# Fitting a helical minibinder to a bacterial nuclease

Let's begin with a tryptophan, the only one in our target, a putative pre-16S rRNA nuclease from bacteria. It sits on a helix, a broad aromatic ring in a stretch of sequence crowded with charges.

Here is the target: MSILAIDYGKKRIGLAVTSTFIPTPLEPIIVKNLESVLLEISKIIKEHEASEIVVGLPLNMDGTESEMTKEVRTFASEIESYFGLKINFINEQLTSREATEKLAITEKDWKKRKKKLDSASACIILESYLSKKNDKK

And here is our starting design, a helical minibinder of 84 residues: HLSPGELSAYEREALRFQRRVVERFARSAQLLLRHARRPGDRRELRELIRMLRRFLREGVDPDTFEQAFQDFSRTVLKVIREEQ

Computed backbone of the complex, before any changes:
Amino acid sequence: MSILAIDYGKKRIGLAVTSTFIPTPLEPIIVKNLESVLLEISKIIKEHEASEIVVGLPLNMDGTESEMTKEVRTFASEIESYFGLKINFINEQLTSREATEKLAITEKDWKKRKKKLDSASACIILESYLSKKNDKK
Amino acid sequence: HLSPGELSAYEREALRFQRRVVERFARSAQLLLRHARRPGDRRELRELIRMLRRFLREGVDPDTFEQAFQDFSRTVLKVIREEQ
């Protein structure tokens, strides 16, 4: 039984899994359309026998929702409907992603390398979720 | 292309994030090593940990981050599969 963590983005989706308490990043999905994304995630769920999905929820610094937050919630609803798996959310740390995205617009080296950061972010999401589960009681 | 002669605030934050990730990879690999039983798996994990600690000591940049990501993912997924 394992947990799949997803860091949603419009162009790339970061992924990480754990089946033995060790969050491990996977290759990110390059977004072409929703159907192709669902097929890629289906293969990952099957390969790793995922029973839960955790999605990073990018909130504004004041805790309010942004347009990206709404897009992530819509994506999570599609995932839940398609797979019938439990979806949980973990608040993301927006400052690191924001810095990387701004660099990627202006610096070619960072544009080429940010896809690995997407799955690294998913690992952090997964670590946060596991820590939260372990803090019961 | 990075800004010449001076790191921007965005570059510093991105590098800090990459370093934090490599630190977490090293802790995760050390945790897995405590549970791994096969000598070959233990040897591979010790080599991975040594490399990650070297990157942390010498400085994490986008190139060493990419190598840490690839080697961590490959090694950990392999070890998890073999320890089943």

Every structure and every effect on binding here is computed, not measured. Each trial makes one or more swaps in the binder, and we compare the result with the current lead, the best design up to that point. At the outset that is the starting design, which cannot be placed on the target with confidence.

## Trial 1: p.Phe72Val + p.Ser73Thr

We start in the binder's third helix, where Phe72 and Ser73, whose partners are unknown, become valine and threonine. Predicted affinity decreases. The placement stays uncertain, so contacts cannot tell us why, though both new residues are beta-branched and may suit a helix poorly.

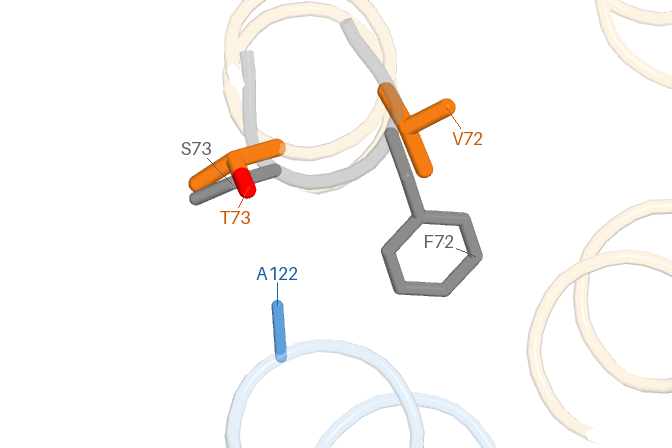
With the old binder laid onto the new pose, p.Phe72Val + p.Ser73Thr appears with old side chains in gray, new ones in orange and target Ala122 in blue. In every panel, a dashed line is a polar contact in that particular model; some don't hold up in repeat predictions, and the text doesn't count them.

## Trial 2: p.Leu31His + p.Val76Leu

Next, binder Leu31 in the first helix becomes histidine, and Val76 in the third grows to leucine. Neither has contacts we can trust yet. The pair scores below the current lead. Again no dependable pose emerges, and the cause stays open.

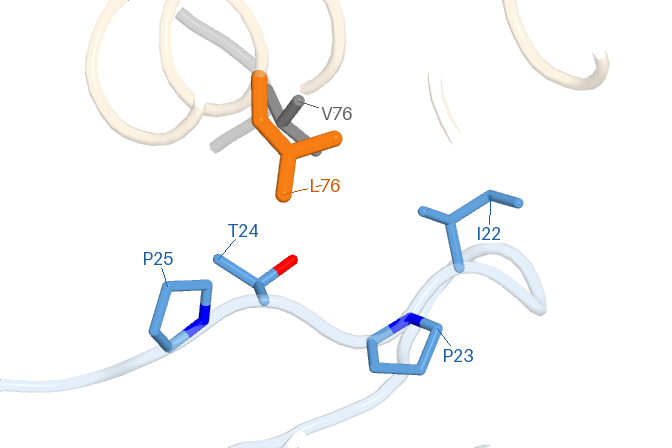
Here is p.Val76Leu with target Ile22, Pro23, Thr24 and Pro25.

## Trial 3: p.Tyr10Gln + p.Glu11Tyr

These swaps shift a tyrosine one step along the binder's first helix and remove a negative charge, at positions with no established partners. The predicted effect is negative. The variant has no reliable placement either, so we cannot assign the loss to a contact.

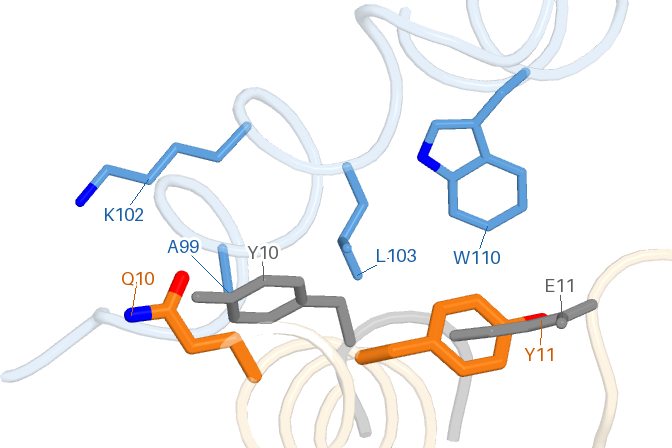
We see p.Tyr10Gln + p.Glu11Tyr with target Ala99, Lys102, Leu103 and Trp110.

## Trial 4: p.Glu13Tyr

On the same helix, binder Glu13, its surroundings still undefined, trades its acid group for an aromatic ring. This is expected to hurt. The complex remains too uncertain to offer a reason, and we keep the starting design.

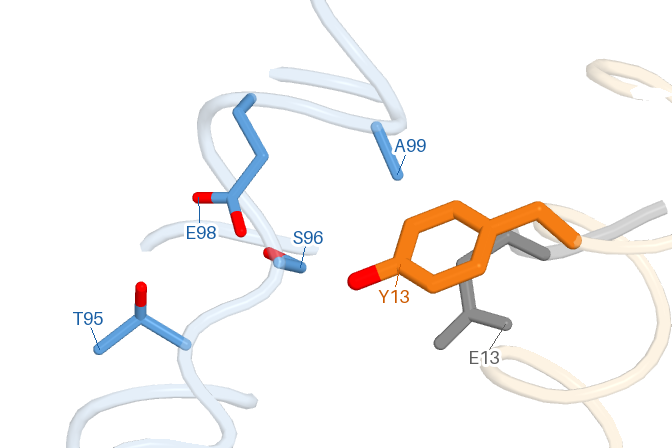
The p.Glu13Tyr swap appears with target Thr95, Ser96, Glu98 and Ala99.

## Trial 5: p.Ala14Leu + p.Glu66Asp

Now binder Ala14 in the first helix grows to leucine, while Glu66 in the third shortens to aspartate. We cannot say what either old residue touches. Predicted affinity increases sharply, and both swaps carry forward.

We now have a credible pose. Leu14 nestles against target Ser96, Ala99, Leu103 and our tryptophan, Trp110. Asp66 forms a salt bridge with target Arg113 and rests against Lys116. Plausibly the leucine fills a largely nonpolar patch beyond alanine's reach while the aspartate matches a basic one, but we cannot divide the credit.

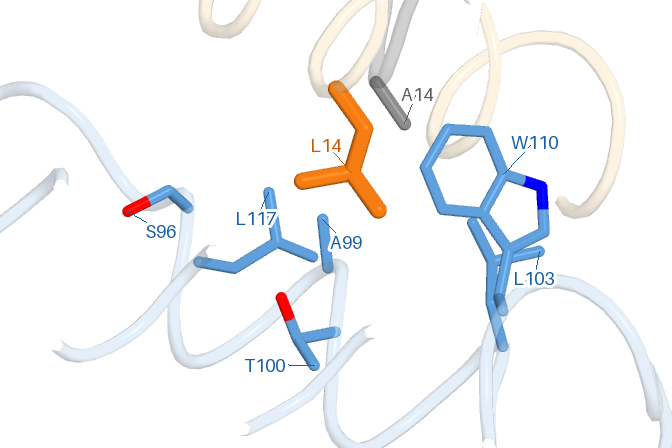
Here is p.Ala14Leu among target Ser96, Ala99, Thr100, Leu103, Trp110 and Leu117.

## Trial 6: p.Ser28Ile + p.Leu77Tyr

Both side chains grow here. Binder Ser28, in the first helix, lies against target Ile22, and binder Leu77, in the third, grazes target Thr24. Together the swaps are predicted to destabilize the complex.

Ile28 meets target Pro23 and Glu127 instead, and Tyr77 finds no lasting partner. Elsewhere, binder Arg20 and Arg24 gain polar links to target Glu92 and Ser128, while binder Leu7 leaves target Glu107 and binder Pro62 loses a backbone hydrogen bond with target Arg113. Such scattered changes suggest that the whole binder shifts.

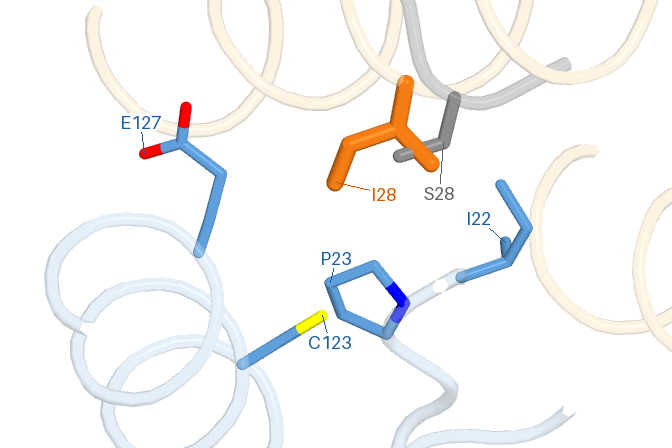
We see p.Ser28Ile with target Ile22, Pro23, Cys123 and Glu127.

## Trial 7: p.Phe69Leu

Leucine replaces binder Phe69, whose ring extends from the third helix to target Pro25, Lys116, Ser119 and Ala120. The variant scores far below the current lead. Leu69 keeps Pro25 and Lys116 but misses the others, and binder Leu32 and Gln70 lose their hold on target Ile22 and Lys116, respectively. Being hydrophobic is apparently not enough without the ring's reach.

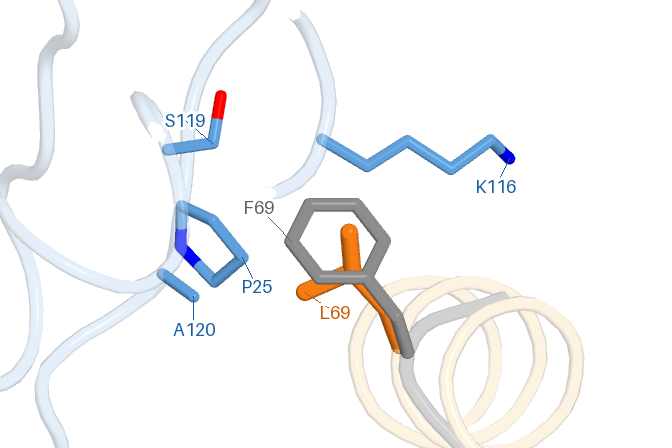
The p.Phe69Leu swap appears with target Pro25, Lys116, Ser119 and Ala120.

## Trial 8: p.Phe17His

Histidine takes the place of binder Phe17, which sits in the first helix against target Ser96, Leu117, Ala120, Ser121 and Ile124. Predicted affinity decreases steeply. The binder no longer has a trustworthy placement, probably because a smaller, polar ring covers this mostly nonpolar surface poorly.

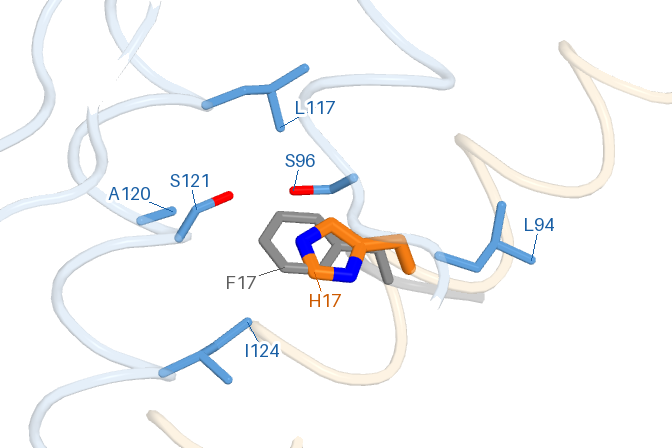
Here is p.Phe17His among target Leu94, Ser96, Leu117, Ala120, Ser121 and Ile124.

## Trial 9: p.Asp66Ala

We return to binder Asp66, paired with target Arg113 and touching Lys116, and trim it to alanine. The predicted effect is strongly negative, and the pose becomes uncertain even with Leu14 present. We can infer that the carboxylate matters beside these basic residues, although this does not separate aspartate from the original glutamate.

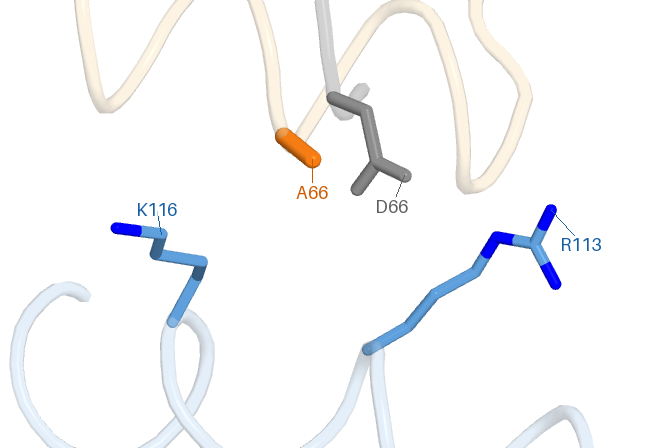
We see p.Asp66Ala with target Arg113 and Lys116.

## Trial 10: p.Arg24Met

Methionine replaces binder Arg24, a first-helix residue that lies along target Ile124 and makes a salt bridge with Glu127. This swap is predicted to stabilize the complex, and it joins the current lead. Met24 gives up the salt bridge, still touches both residues, and adds target Cys123. A flexible, uncharged chain may simply fit more snugly here, with no charge to pull out of water.

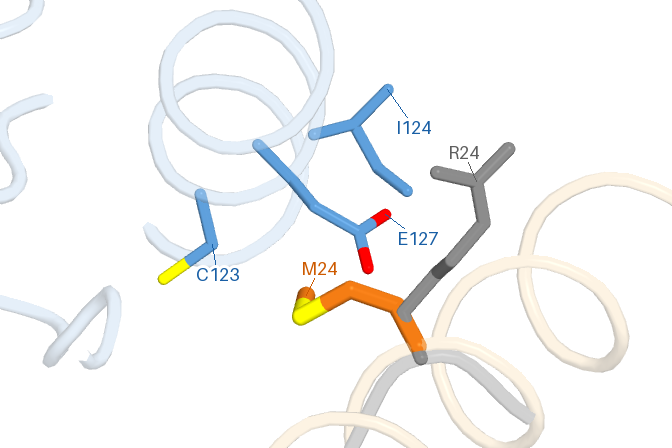
The p.Arg24Met swap appears with target Cys123, Ile124 and Glu127.

## Trial 11: p.Asp63Glu + p.Phe72Tyr

Both swaps fall in the binder's third helix, where Asp63 has a salt bridge to target Arg113 and Phe72 just brushes target Ile22 and Pro23. Predicted affinity hardly moves, so neither is kept.

Tyr72 makes a hydrogen bond to the backbone of target Pro23, but Glu63 scarcely reaches Arg113, and binder Ile80 parts from target Ser19 and Thr20. The gain and the losses may cancel.

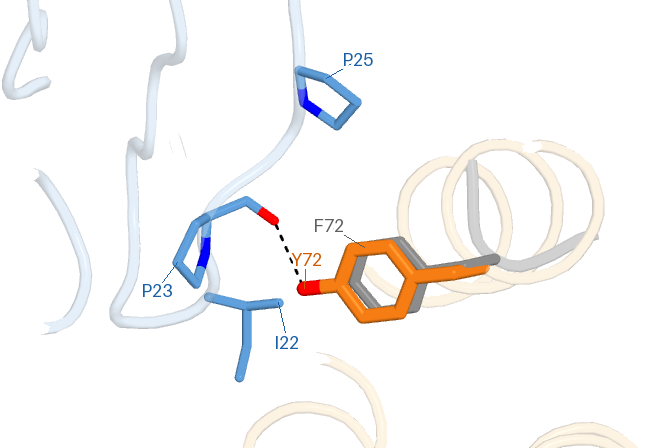
Here is p.Phe72Tyr with target Ile22, Pro23 and Pro25.

## Trial 12: p.Glu13Asp

Binder Glu13, which now leans on target Thr95 and hydrogen-bonds to it, is shortened by one carbon. The variant scores level with the current lead, which stays. Asp13 makes only glancing contact with the threonine, so that hydrogen bond seems to be worth little, perhaps because water can substitute.

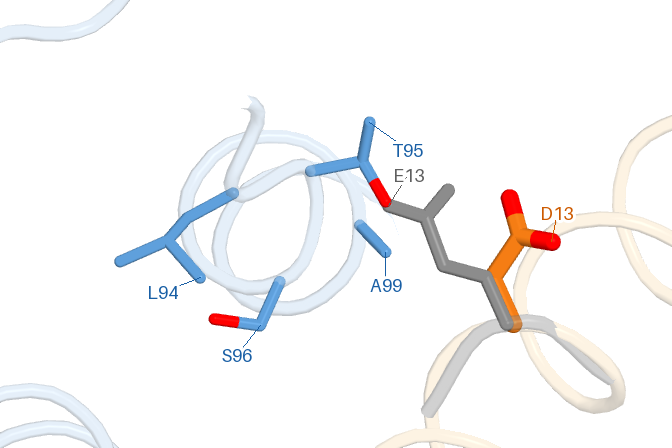
We see p.Glu13Asp with target Leu94, Thr95, Ser96 and Ala99.

## Trial 13: p.Leu31Ile

Binder Leu31, resting on target Phe21 and Ile22, becomes its isomer. The predicted effect is neutral, and leucine remains. Ile31 holds only Ile22, while binder Leu32 picks up target Thr20 and binder Leu77 lets go of target Thr24. This end of the interface appears to allow comparable packing arrangements.

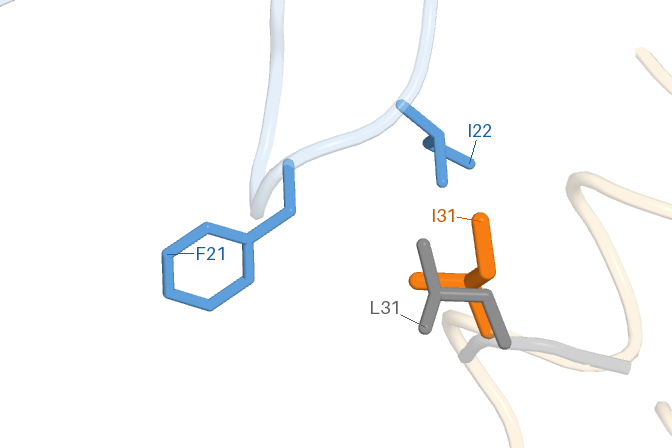
The p.Leu31Ile swap appears with target Phe21 and Ile22.

## Trial 14: p.Ser28His

We revisit binder Ser28, next to target Ile22, this time with histidine. The swap is expected neither to help nor to hurt, and it is not carried forward. His28 retains Ile22 and extends to target Pro23 and Glu127. There seems to be room for a ring, but touching more of the target does not guarantee a predicted gain.

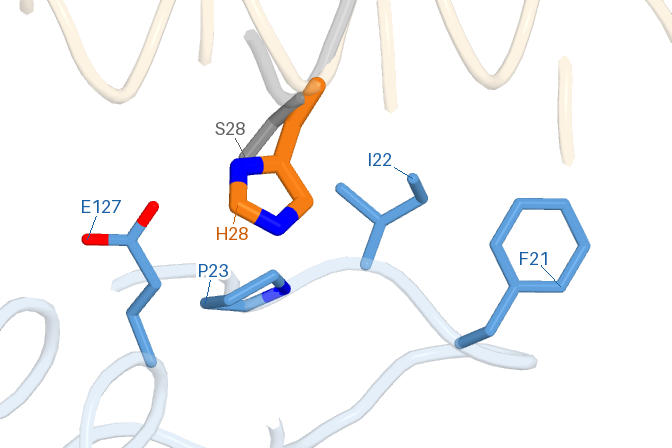
Here is p.Ser28His with target Phe21, Ile22, Pro23 and Glu127.

## Trial 15: p.Val21Thr + p.Phe69Arg

Binder Val21, reaching from the first helix to target Ala120 and Ile124, becomes threonine. Binder Phe69, against target Pro25, Lys116, Ser119 and Ala120, becomes arginine. Predicted affinity decreases greatly, and no reliable pose survives.

Both swaps put polar groups where nonpolar ones pack, and arginine may also repel target Lys116. Position 69 is already sensitive to leucine, but the threonine could contribute too.

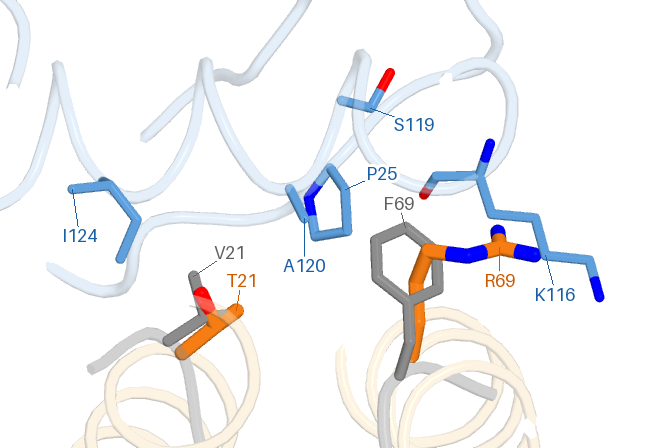
We see p.Val21Thr + p.Phe69Arg with target Pro25, Lys116, Ser119, Ala120 and Ile124.

## Trial 16: p.Gln18Met

Back at target Trp110, binder Gln18 lies against the tryptophan from the first helix, and methionine takes its place. Predicted affinity is essentially unchanged, so glutamine stays. Met18 keeps Trp110 and adds target Leu117, while binder Leu14 and Asp66 gain packing with target Thr100 and Arg113. The contacts do not explain why this brings no benefit.

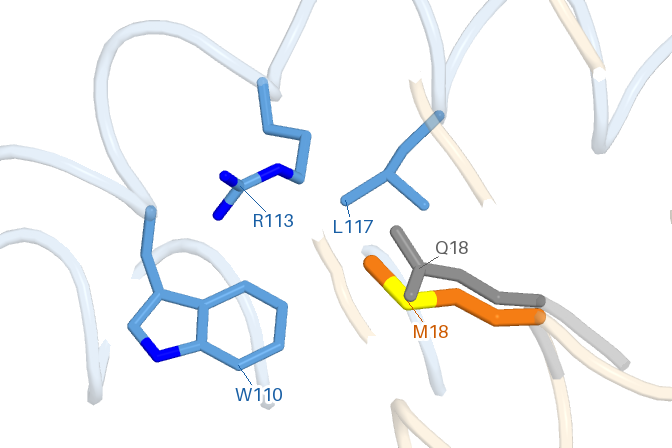
The p.Gln18Met swap appears with target Trp110, Arg113 and Leu117.

## Trial 17: p.Arg27Val + p.Leu77Gln

Binder Arg27, in the first helix and salt-bridged to target Glu127, becomes valine, and binder Leu77, against target Thr24, becomes glutamine. The pair scores on a par with the current lead and is set aside. Val27 has no persistent partner, whereas Gln77 still meets Thr24. Unless the swaps offset each other, neither the salt bridge nor the leucine seems essential.

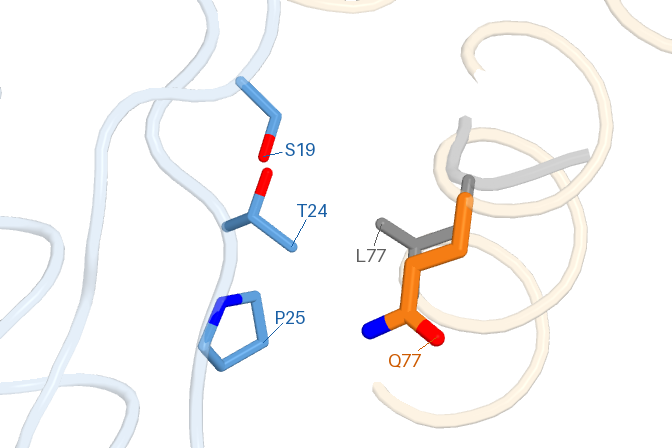
Here is p.Leu77Gln with target Ser19, Thr24 and Pro25.

## Trial 18: p.Met24Tyr

Tyrosine now replaces binder Met24, which lies across target Cys123, Ile124 and Glu127. This is expected to hurt badly.

Tyr24 keeps those neighbors and reaches target Pro23, hydrogen-bonding to its backbone. Binder Asp66, Ile80 and Gln84 also gain contacts, but binder Glu13 loses its hydrogen bond to target Thr95, and binder Ser28 leaves target Ile22. These changes alone hardly explain so large a drop; perhaps the rigid ring nudges the helix out of position where methionine can bend to fit.

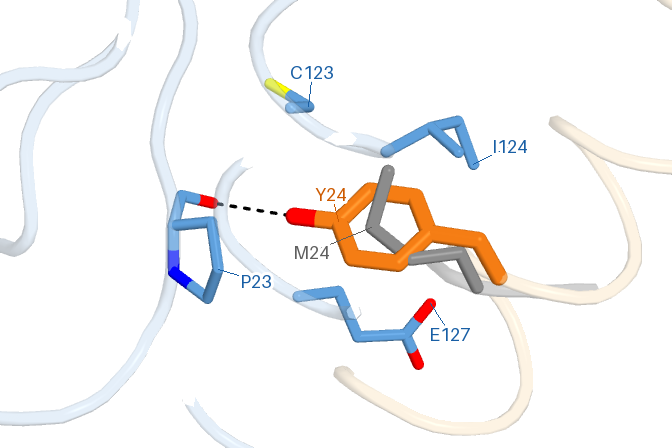
We see p.Met24Tyr with target Pro23, Cys123, Ile124 and Glu127.

## Trial 19: p.Arg16Met

Methionine replaces binder Arg16, a first-helix residue with no sustained contact with the target. Predicted affinity holds steady, and the current lead stands. Met16 finds no regular partner either, which suggests that this position lies outside the working interface.

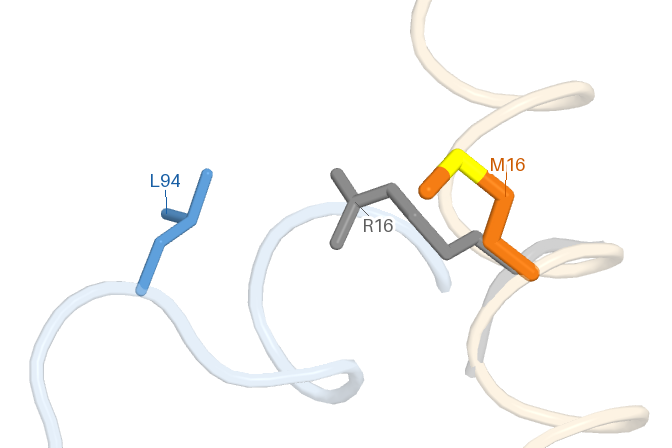
The p.Arg16Met swap appears with target Leu94.

## What this target wants from a binder

The best design of the series carries p.Ala14Leu + p.Arg24Met + p.Glu66Asp. It scores far above the start and has a confidently predicted interface.

Here is its sequence: HLSPGELSAYERELLRFQRRVVEMFARSAQLLLRHARRPGDRRELRELIRMLRRFLREGVDPDTFDQAFQDFSRTVLKVIREEQ

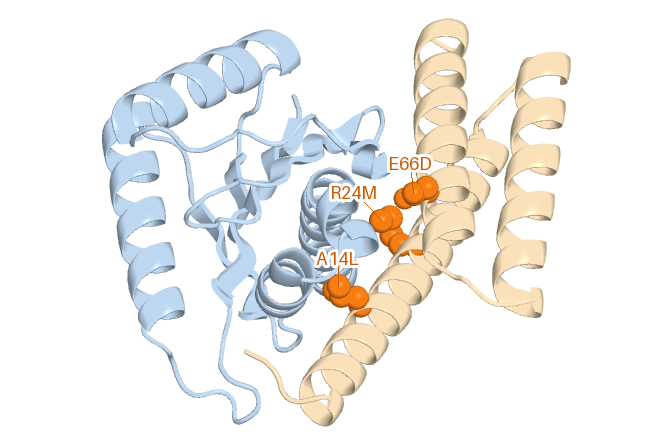
The whole final complex has the target in pale blue and the binder in pale orange, with the side chains from p.Ala14Leu + p.Arg24Met + p.Glu66Asp as orange spheres.

So what do we take away? The predictions favor a nonpolar stripe along the binder's first helix. Leu14 sits by target Leu103 and Trp110, Phe17 covers target Leu117 and Ala120, and Val21 and Met24 continue over target Ile124. At position 24, flexible methionine is preferred to charged arginine and, by a wide margin, to bulky tyrosine. Our evidence for positions 14 and 21 is less direct, since each changes only as part of a pair.

From the binder's third helix, the predictions favor a full aromatic ring at position 69, spanning target Pro25 and Ala120, and an aspartate at position 66, facing target Arg113 and Lys116.

Around this core there is some freedom: binder positions 13, 16, 18, 28 and 31 each accept a swap with little predicted effect, and extra contacts alone promise nothing. What the predictions tell us to avoid is making the nonpolar core polar, shrinking the ring at binder position 69, crowding position 24, or stripping the charge from position 66.